# Reading a minibinder's interface with an RNI-like protein

The surface in question lies near the start of the target chain, where helices sit beside the exposed edge of a strand. The target is an RNI-like protein from Omphalotaceae, possibly a single domain of it, and the binder has 66 residues. Every structure and outcome here is a computed prediction, and nothing has been measured.

Target sequence: MTLVIRPSLCARLNTFIAGESDTGSGVYVSEKAFIEFIRLCPEMRLLSLDSHTNLGKDALLAIAESCPKLEALRITGHDRSHGKVDDKALAALATACETNAGLVKNLRDFNLTDQTVGGNERAIKKLQKARKSLIIRNGETKGDHVWEWGMDEGPDVVWVKGKMEFFTPETYAYY

Starting binder: RESTTTTKEINLSGLKNSKSLSFDRVLVVAFDVVDALDDDDDDDETFSLRFRFDPDSATLRIEIRR

Computed backbone of the complex, before any changes:
């Protein structure tokens, strides 16, 4: 399945938000088609892809190589089906970042909710050592259908400077 | 300066028997909307695309921000 390519419009995209965790609408996007698309998007700064479970190492590297201005990246699994951004994919990105200091140099936030559970913290730490300002979120959508809608009562699992922290953005109603 | 947000809603219920909600199809629709919005003055500005599919109503919502 080949995308209908609109290069002049792709070149103007700075933000692309698609897919929903609860419907799994991203599961139908092929990795090959996504890579063909993303290679045309050099102005991308925010890329958010919920339930795009076919995207793995090759897509992750293509995003990094094609989007030098990228500031925020979110690639989530489906709450009932994890994606393909696993330990090997993260290690490959970390290695690429070690060999190319310019690769994703502006990336500040990388959210991996519902990707392969038990991802190797070694790969996360390696990536953060190569990109010290990068915050990595490796959460998991909770439980039953109520929690499928993004209602998460527990803290996010957040990695800062190679250390796992629980982030609870408290509502400052206690002010 | 003001940003401009355009929202388009598209009913896909006539397509529910096919694998109709594909990446290709969503992009074609979104880019056709952007083309229709482009005037001579600002057609080289960057823009933002956001999609949301509501399965209960079979409605695709496309939000374009310039």

The binder's helix lays Phe23, Leu27 and Phe31 against a hydrophobic patch that includes target Leu9, Phe16 and Phe37. Its second strand pairs with the target backbone from Arg12 to Ile17, while binder Asp32 and Asp35 form salt bridges with target Arg6, and binder Asp38 with target Arg12. Each variant is built on the running best and compared with it.

## D24K and R50W

Is the binder predicted to be weaker or stronger with D24K and R50W? Weaker. In the helix, Lys24 keeps the aspartate's contact with target Leu3, reaches Ile5 and forms a salt bridge with Glu36. On the strand, Trp50 rests on target Ile17 as arginine did. However, binder Val28 loses target Val4, and binder Leu49 loses target Leu13. The new contacts apparently do not cover the cost, which could come from either mutation.

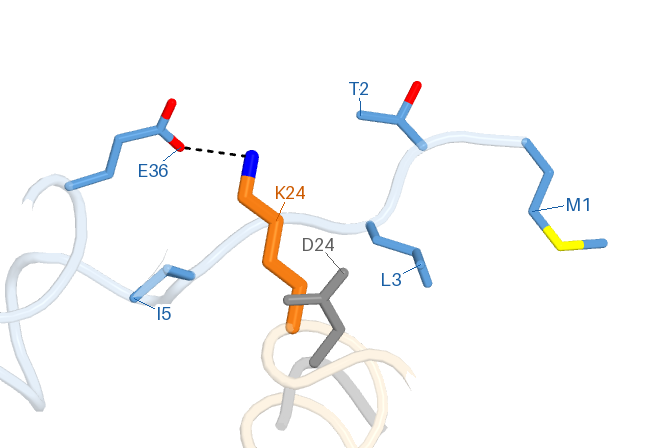
D24K near target Leu3, Ile5 and Glu36, with the old side chain gray, the new one orange and target residues blue. These views use one predicted model apiece and draw its polar contacts as dashes; the discussion ignores those that don't recur across predictions.

## L49N and R50G

Which direction does predicted binding move with L49N and R50G? Sharply downward, and the binder can no longer be placed reliably. Leu49 had covered target Leu13 and Phe16 while its backbone paired with Thr15 and Ile17. Polar asparagine probably suits that oily spot poorly, while glycine removes Arg50's contact with target Ile17 and may loosen the strand.

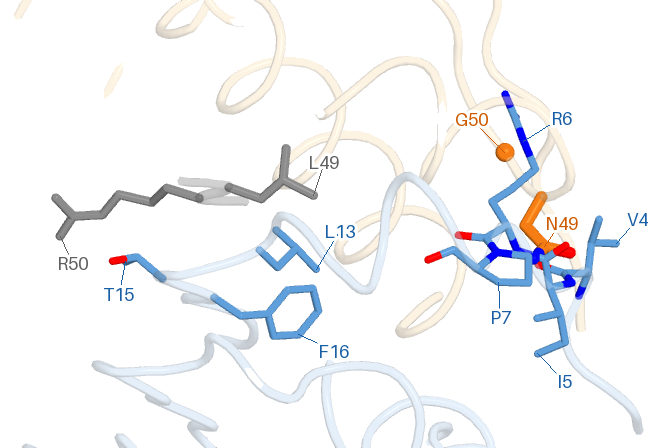
L49N and R50G laid onto the earlier design's pose, near target Leu13, Thr15 and Phe16.

## D35N and F47M

What is the computed verdict on D35N and F47M? Severely detrimental, with no trustworthy bound arrangement. Asparagine lacks the charge that helix residue Asp35 offered target Arg6. On the strand, flexible methionine replaces a ring that sat against target Leu9, Arg12 and Leu13. Either loss could be responsible.

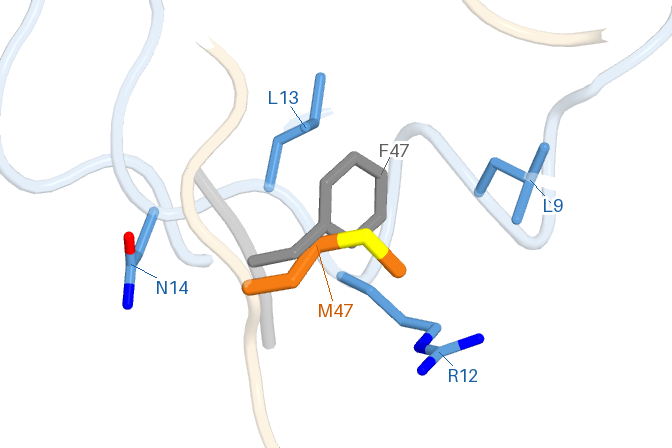
F47M beside target Leu9, Arg12, Leu13 and Asn14.

## F53Y

If F53Y went into the binder, would the modelled complex be more or less stable? About equally stable. Strand residue Phe53 only grazes target Glu20 and Thr23. Tyrosine makes a hydrogen bond, involving backbone, with target Ser21 and leans on Ser25, but these contacts bring no clear gain. The starting design remains the running best.

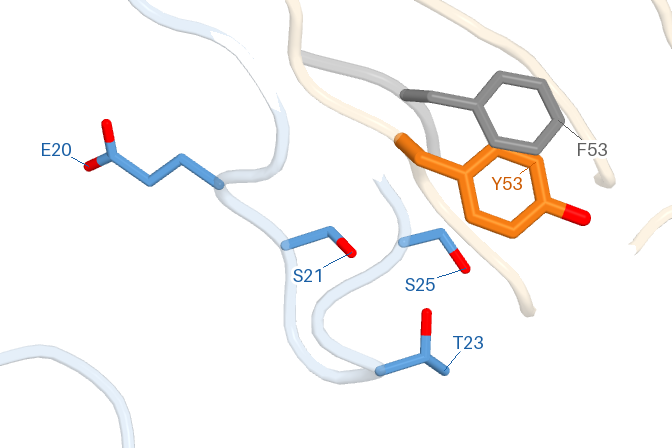
F53Y among target Glu20, Ser21, Thr23 and Ser25.

## D44S and L49M

Are D44S and L49M tolerated without loss of predicted affinity? No, affinity is expected to fall. Loop residue Asp44 only brushed target Arg12, and serine makes no lasting contact. Met49 preserves the strand pairing and the contact with target Phe16 but misses Leu13. A poorer hydrophobic fit may contribute, as may the loss of a negative charge near Arg12.

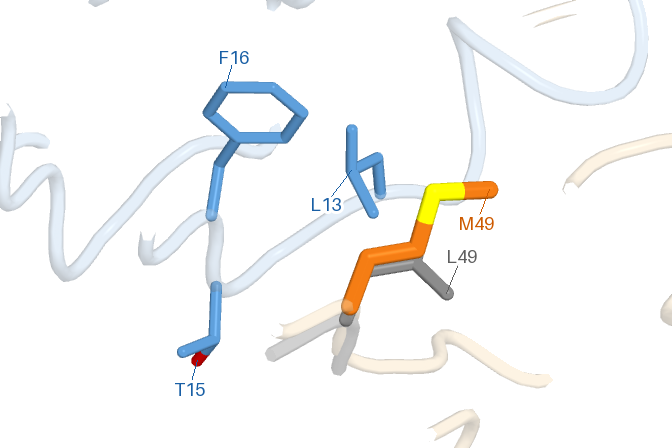
L49M beside target Leu13, Thr15 and Phe16.

## D35S and R50F

Is the variant with D35S and R50F predicted to strengthen or weaken binding? To weaken it greatly, leaving the binder's position uncertain. Serine cannot replace Asp35's salt bridge to target Arg6, and phenylalanine removes the charge from the side chain lying over target Ile17. Both variants that neutralize Asp35 fare badly, which suggests its charge matters, although each carries a second mutation.

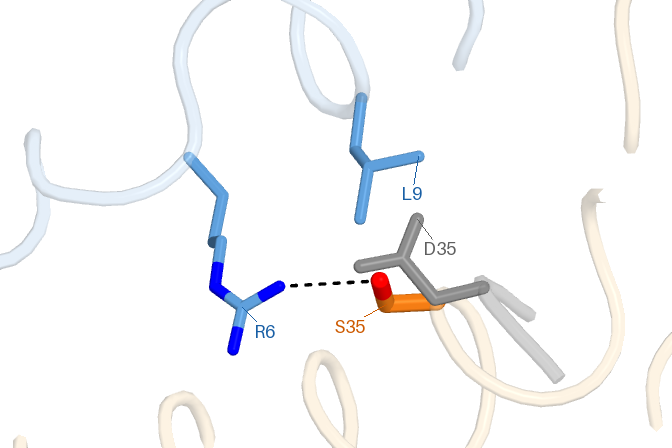
D35S near target Arg6 and Leu9.

## E45R and F51V

Do E45R and F51V make predicted binding weaker or stronger? Stronger, and this variant becomes the running best. Loop residue Arg45 keeps glutamate's backbone hydrogen bond to target Arg12. Val51 still pairs with target Ile17 and touches Ala18, though it loses phenylalanine's contact with Phe16. Elsewhere, binder Lys19 gains target Tyr28, and binder Leu49 loses target Leu13, so that contact is evidently dispensable here. Valine's preference for strands may help, but the credit cannot be divided.

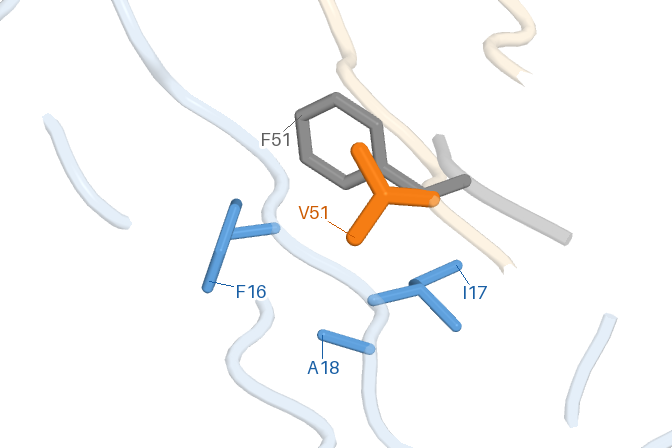
F51V beside target Phe16, Ile17 and Ala18.

## V51R

Where does predicted binding go with V51R? Steeply downward, with no dependable placement on the target. Val51 sat against target Ala18, its backbone bonded to Ile17. Since phenylalanine and valine both fit here, the likely problem is pushing a long, charged side chain into a nonpolar site.

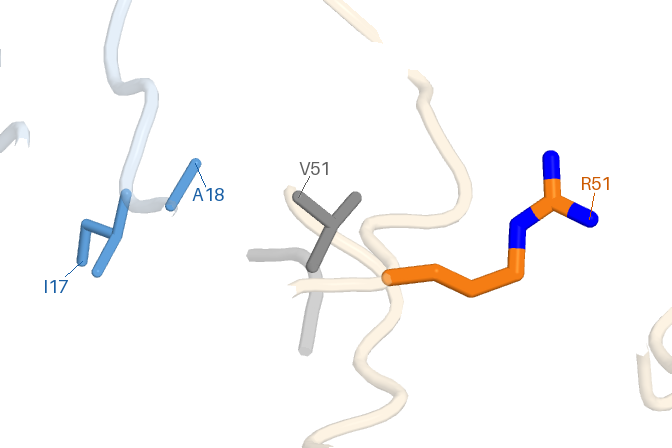
V51R laid onto the earlier design's pose, beside target Ile17 and Ala18.

## S22T and R50Y

And the computed verdict on S22T and R50Y? Detrimental. Neither serine nor threonine at loop position 22 holds the target steadily. In the running best, Arg50 both lies on target Ile17 and forms a salt bridge with Glu20, and tyrosine keeps only the Ile17 contact. Binder Ser48 gains a hydrogen bond to target Asn14, while binder Lys19 loses target Tyr28. Every variant replacing Arg50 does worse, hinting that arginine suits this spot, but none changes it alone.

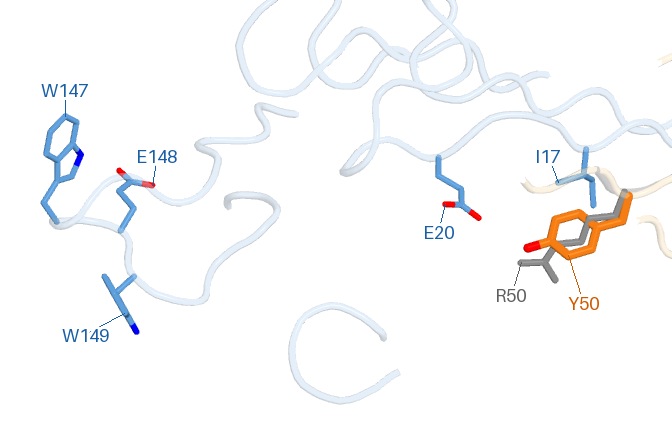
R50Y with target Ile17, Glu20, Trp147, Glu148 and Trp149.

## S20V and D24E

With S20V and D24E, would the modelled complex be more or less stable? More stable, and both mutations join the running best. Loop residue Ser20 had no persistent contact, whereas Val20 rests on target Tyr28, which binder Lys19 now leaves. Glu24 gives up aspartate's contact with target Leu3 and only skims Met1 and Ala33. Valine against an aromatic ring is a plausible source of the gain, though glutamate also suits a helix better than aspartate does.

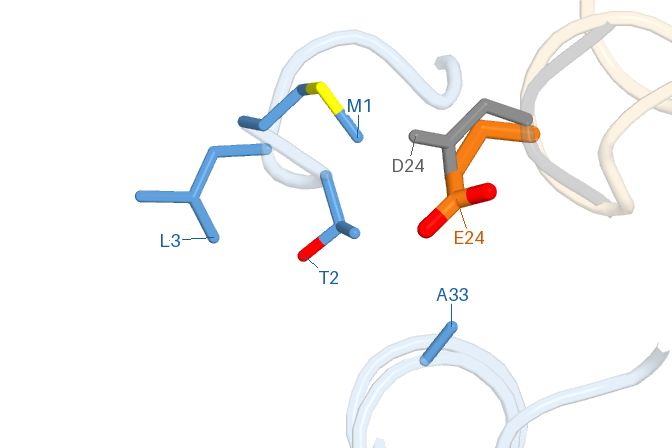
D24E near target Met1, Thr2, Leu3 and Ala33.

## F53Y on the updated binder

Is F53Y tolerated here without loss of predicted affinity? Yes, and predicted affinity even improves, so Tyr53 enters the running best. Phenylalanine only grazed target Glu20, Thr23 and Ser25, while tyrosine settles against Gly26 and Val27. The same mutation was neutral in the starting design, where it found different partners. The intervening changes have presumably shifted how this end of the strand meets the target.

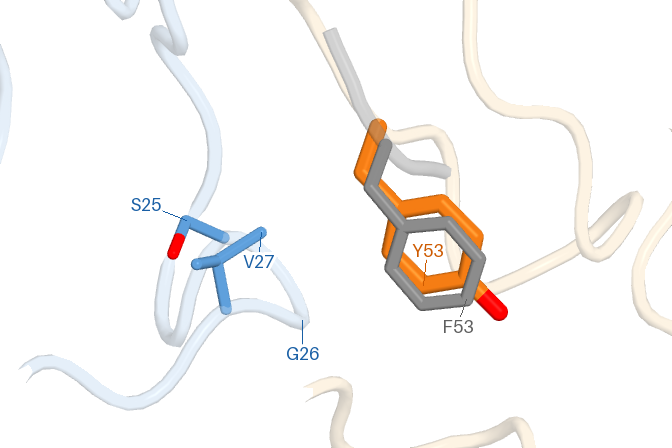
F53Y beside target Ser25, Gly26 and Val27.

## L37V

Is the L37V variant predicted to strengthen or weaken binding? To weaken it. Neither side chain at this helix position stays in touch with the target, yet binder Val51 loses its contact with target Ala18. The effect is probably indirect: valine is less comfortable in a helix than leucine and may alter the binder's own packing.

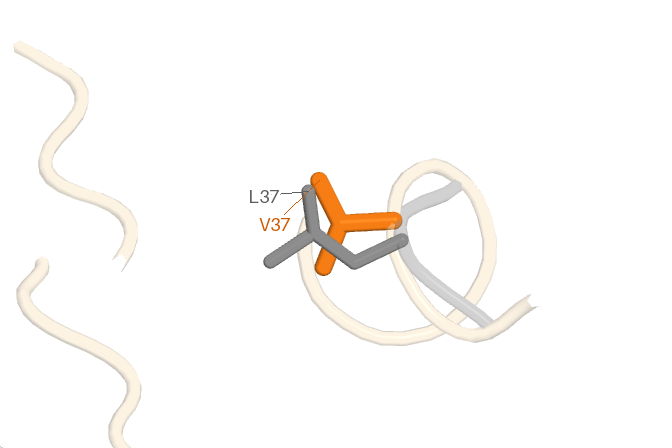
L37V, with no target residue close enough to be drawn.

## R45A

Weaker or stronger in the prediction: the binder with R45A? Neither. Alanine makes the same backbone hydrogen bond to target Arg12, so the arginine side chain seems to add little. The running best keeps Arg45.

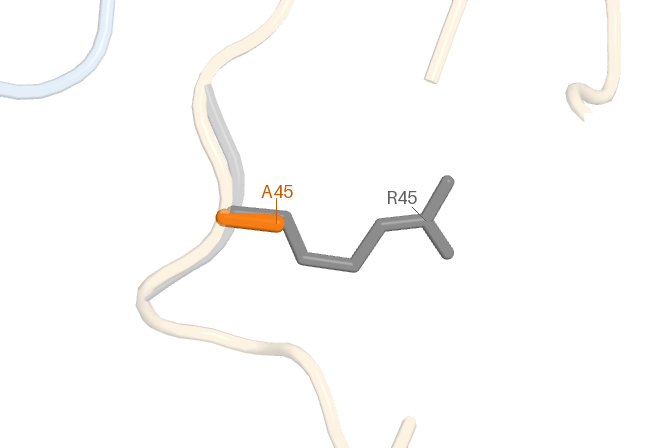
R45A, with no target residue near enough to be shown.

## V28E and T46V

Which way does predicted binding move with V28E and T46V? It stays about flat. Helix position 28 now has no regular target contact as either valine or glutamate. In the loop, Val46 still lies against target Arg12 and Asn14, but loses threonine's hydrogen bond to Asn14 and its contact with Glu43. Those interactions appear expendable, unless the mutations offset each other. Neither is carried forward.

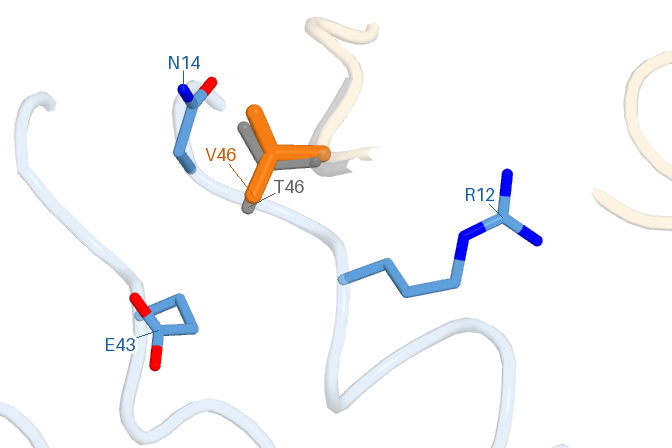
T46V beside target Arg12, Asn14 and Glu43.

## K19Q and S48T

What verdict does the prediction give on K19Q and S48T? Strongly detrimental. Loop residue Lys19 only brushed target Gly26, and glutamine makes no stable contact. On the strand, Thr48 touches target Thr15 just as serine did. Binder Arg52 gains a salt bridge with target Glu20, while binder Val51 loses target Ala18. These modest changes do not explain so large a drop.

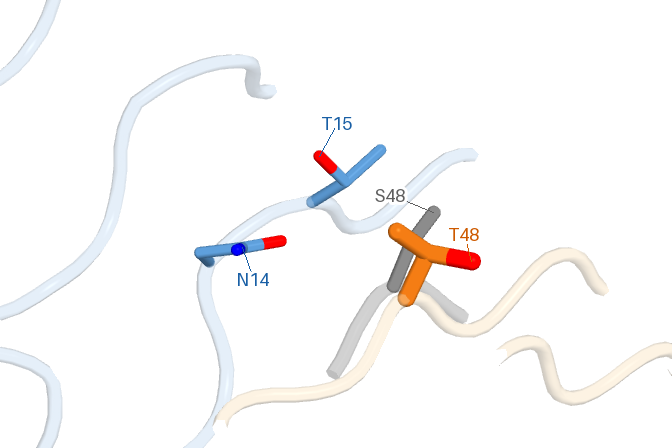
S48T beside target Asn14 and Thr15.

## F31I and L49G

If F31I and L49G went in, would the modelled complex be more or less stable? Far less stable, with no convincing bound structure. From the helix, Phe31 had spread across target Ile5, Arg6, Leu9 and Cys10, a span that isoleucine probably cannot cover. Glycine removes Leu49's contact with target Phe16 and favors strands poorly. Either mutation might be enough.

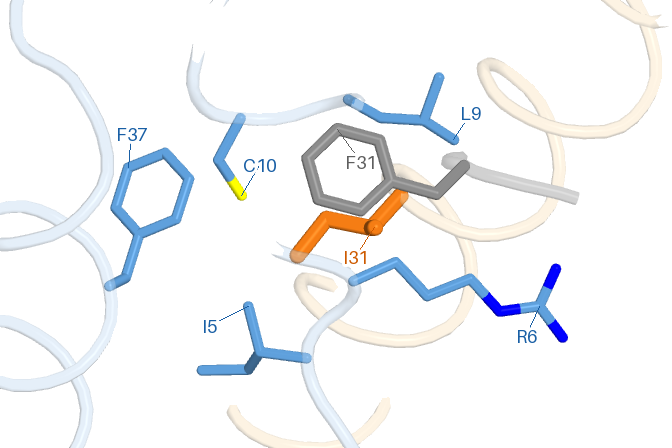
F31I among target Ile5, Arg6, Leu9, Cys10 and Phe37.

## What this target asks of a binder

The best design overall carries S20V, D24E, E45R, F51V and F53Y. It is predicted to bind far better than the starting design, and its interface is modelled with confidence.

Final binder: RESTTTTKEINLSGLKNSKVLSFERVLVVAFDVVDALDDDDDDDRTFSLRVRYDPDSATLRIEIRR

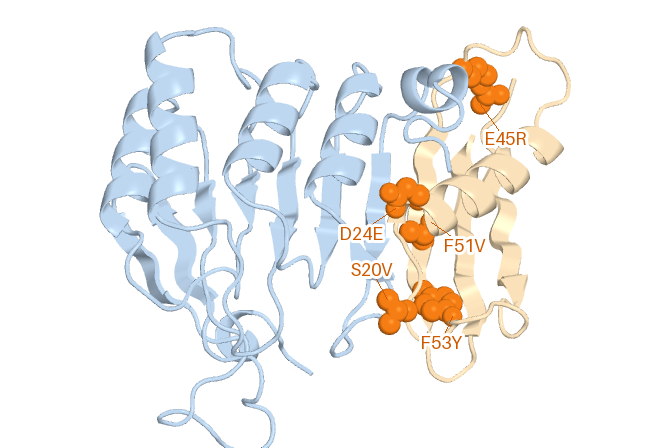
The whole final complex, with the target pale blue, the binder pale orange and side chains that differ from the start as orange spheres.

The predictions favor a binder that pairs a strand with the target's edge and covers the neighboring hydrophobic patch with a helix. Binder Phe47, Leu49 and Val51 make backbone hydrogen bonds along target Arg12 to Gly19, with their nonpolar side chains against the patch. In the final model, Val51 also reaches target Phe16. Binder Phe23, Leu27 and Phe31 supply the helix's large hydrophobic side chains, although the first two are never varied.

Around this core, the models favor acidic residues at binder positions 32, 35 and 38, facing target Arg6 and Arg12. Of these, only Asp35 is probed, and always alongside another mutation. Toward target Gly26 to Tyr28, the binder's backbone at Leu21 and Phe23 adds hydrogen bonds, and Tyr53 helps in the updated binder. Position 45 appears to need only its backbone.

The clearest thing to avoid is arginine at binder position 51. Paired mutations also argue against replacing Leu49 or Arg50, neutralizing Asp35, or removing the rings at 31 and 47. Even Leu37, away from the target, is best kept, since predicted binding falls when it is shortened to valine.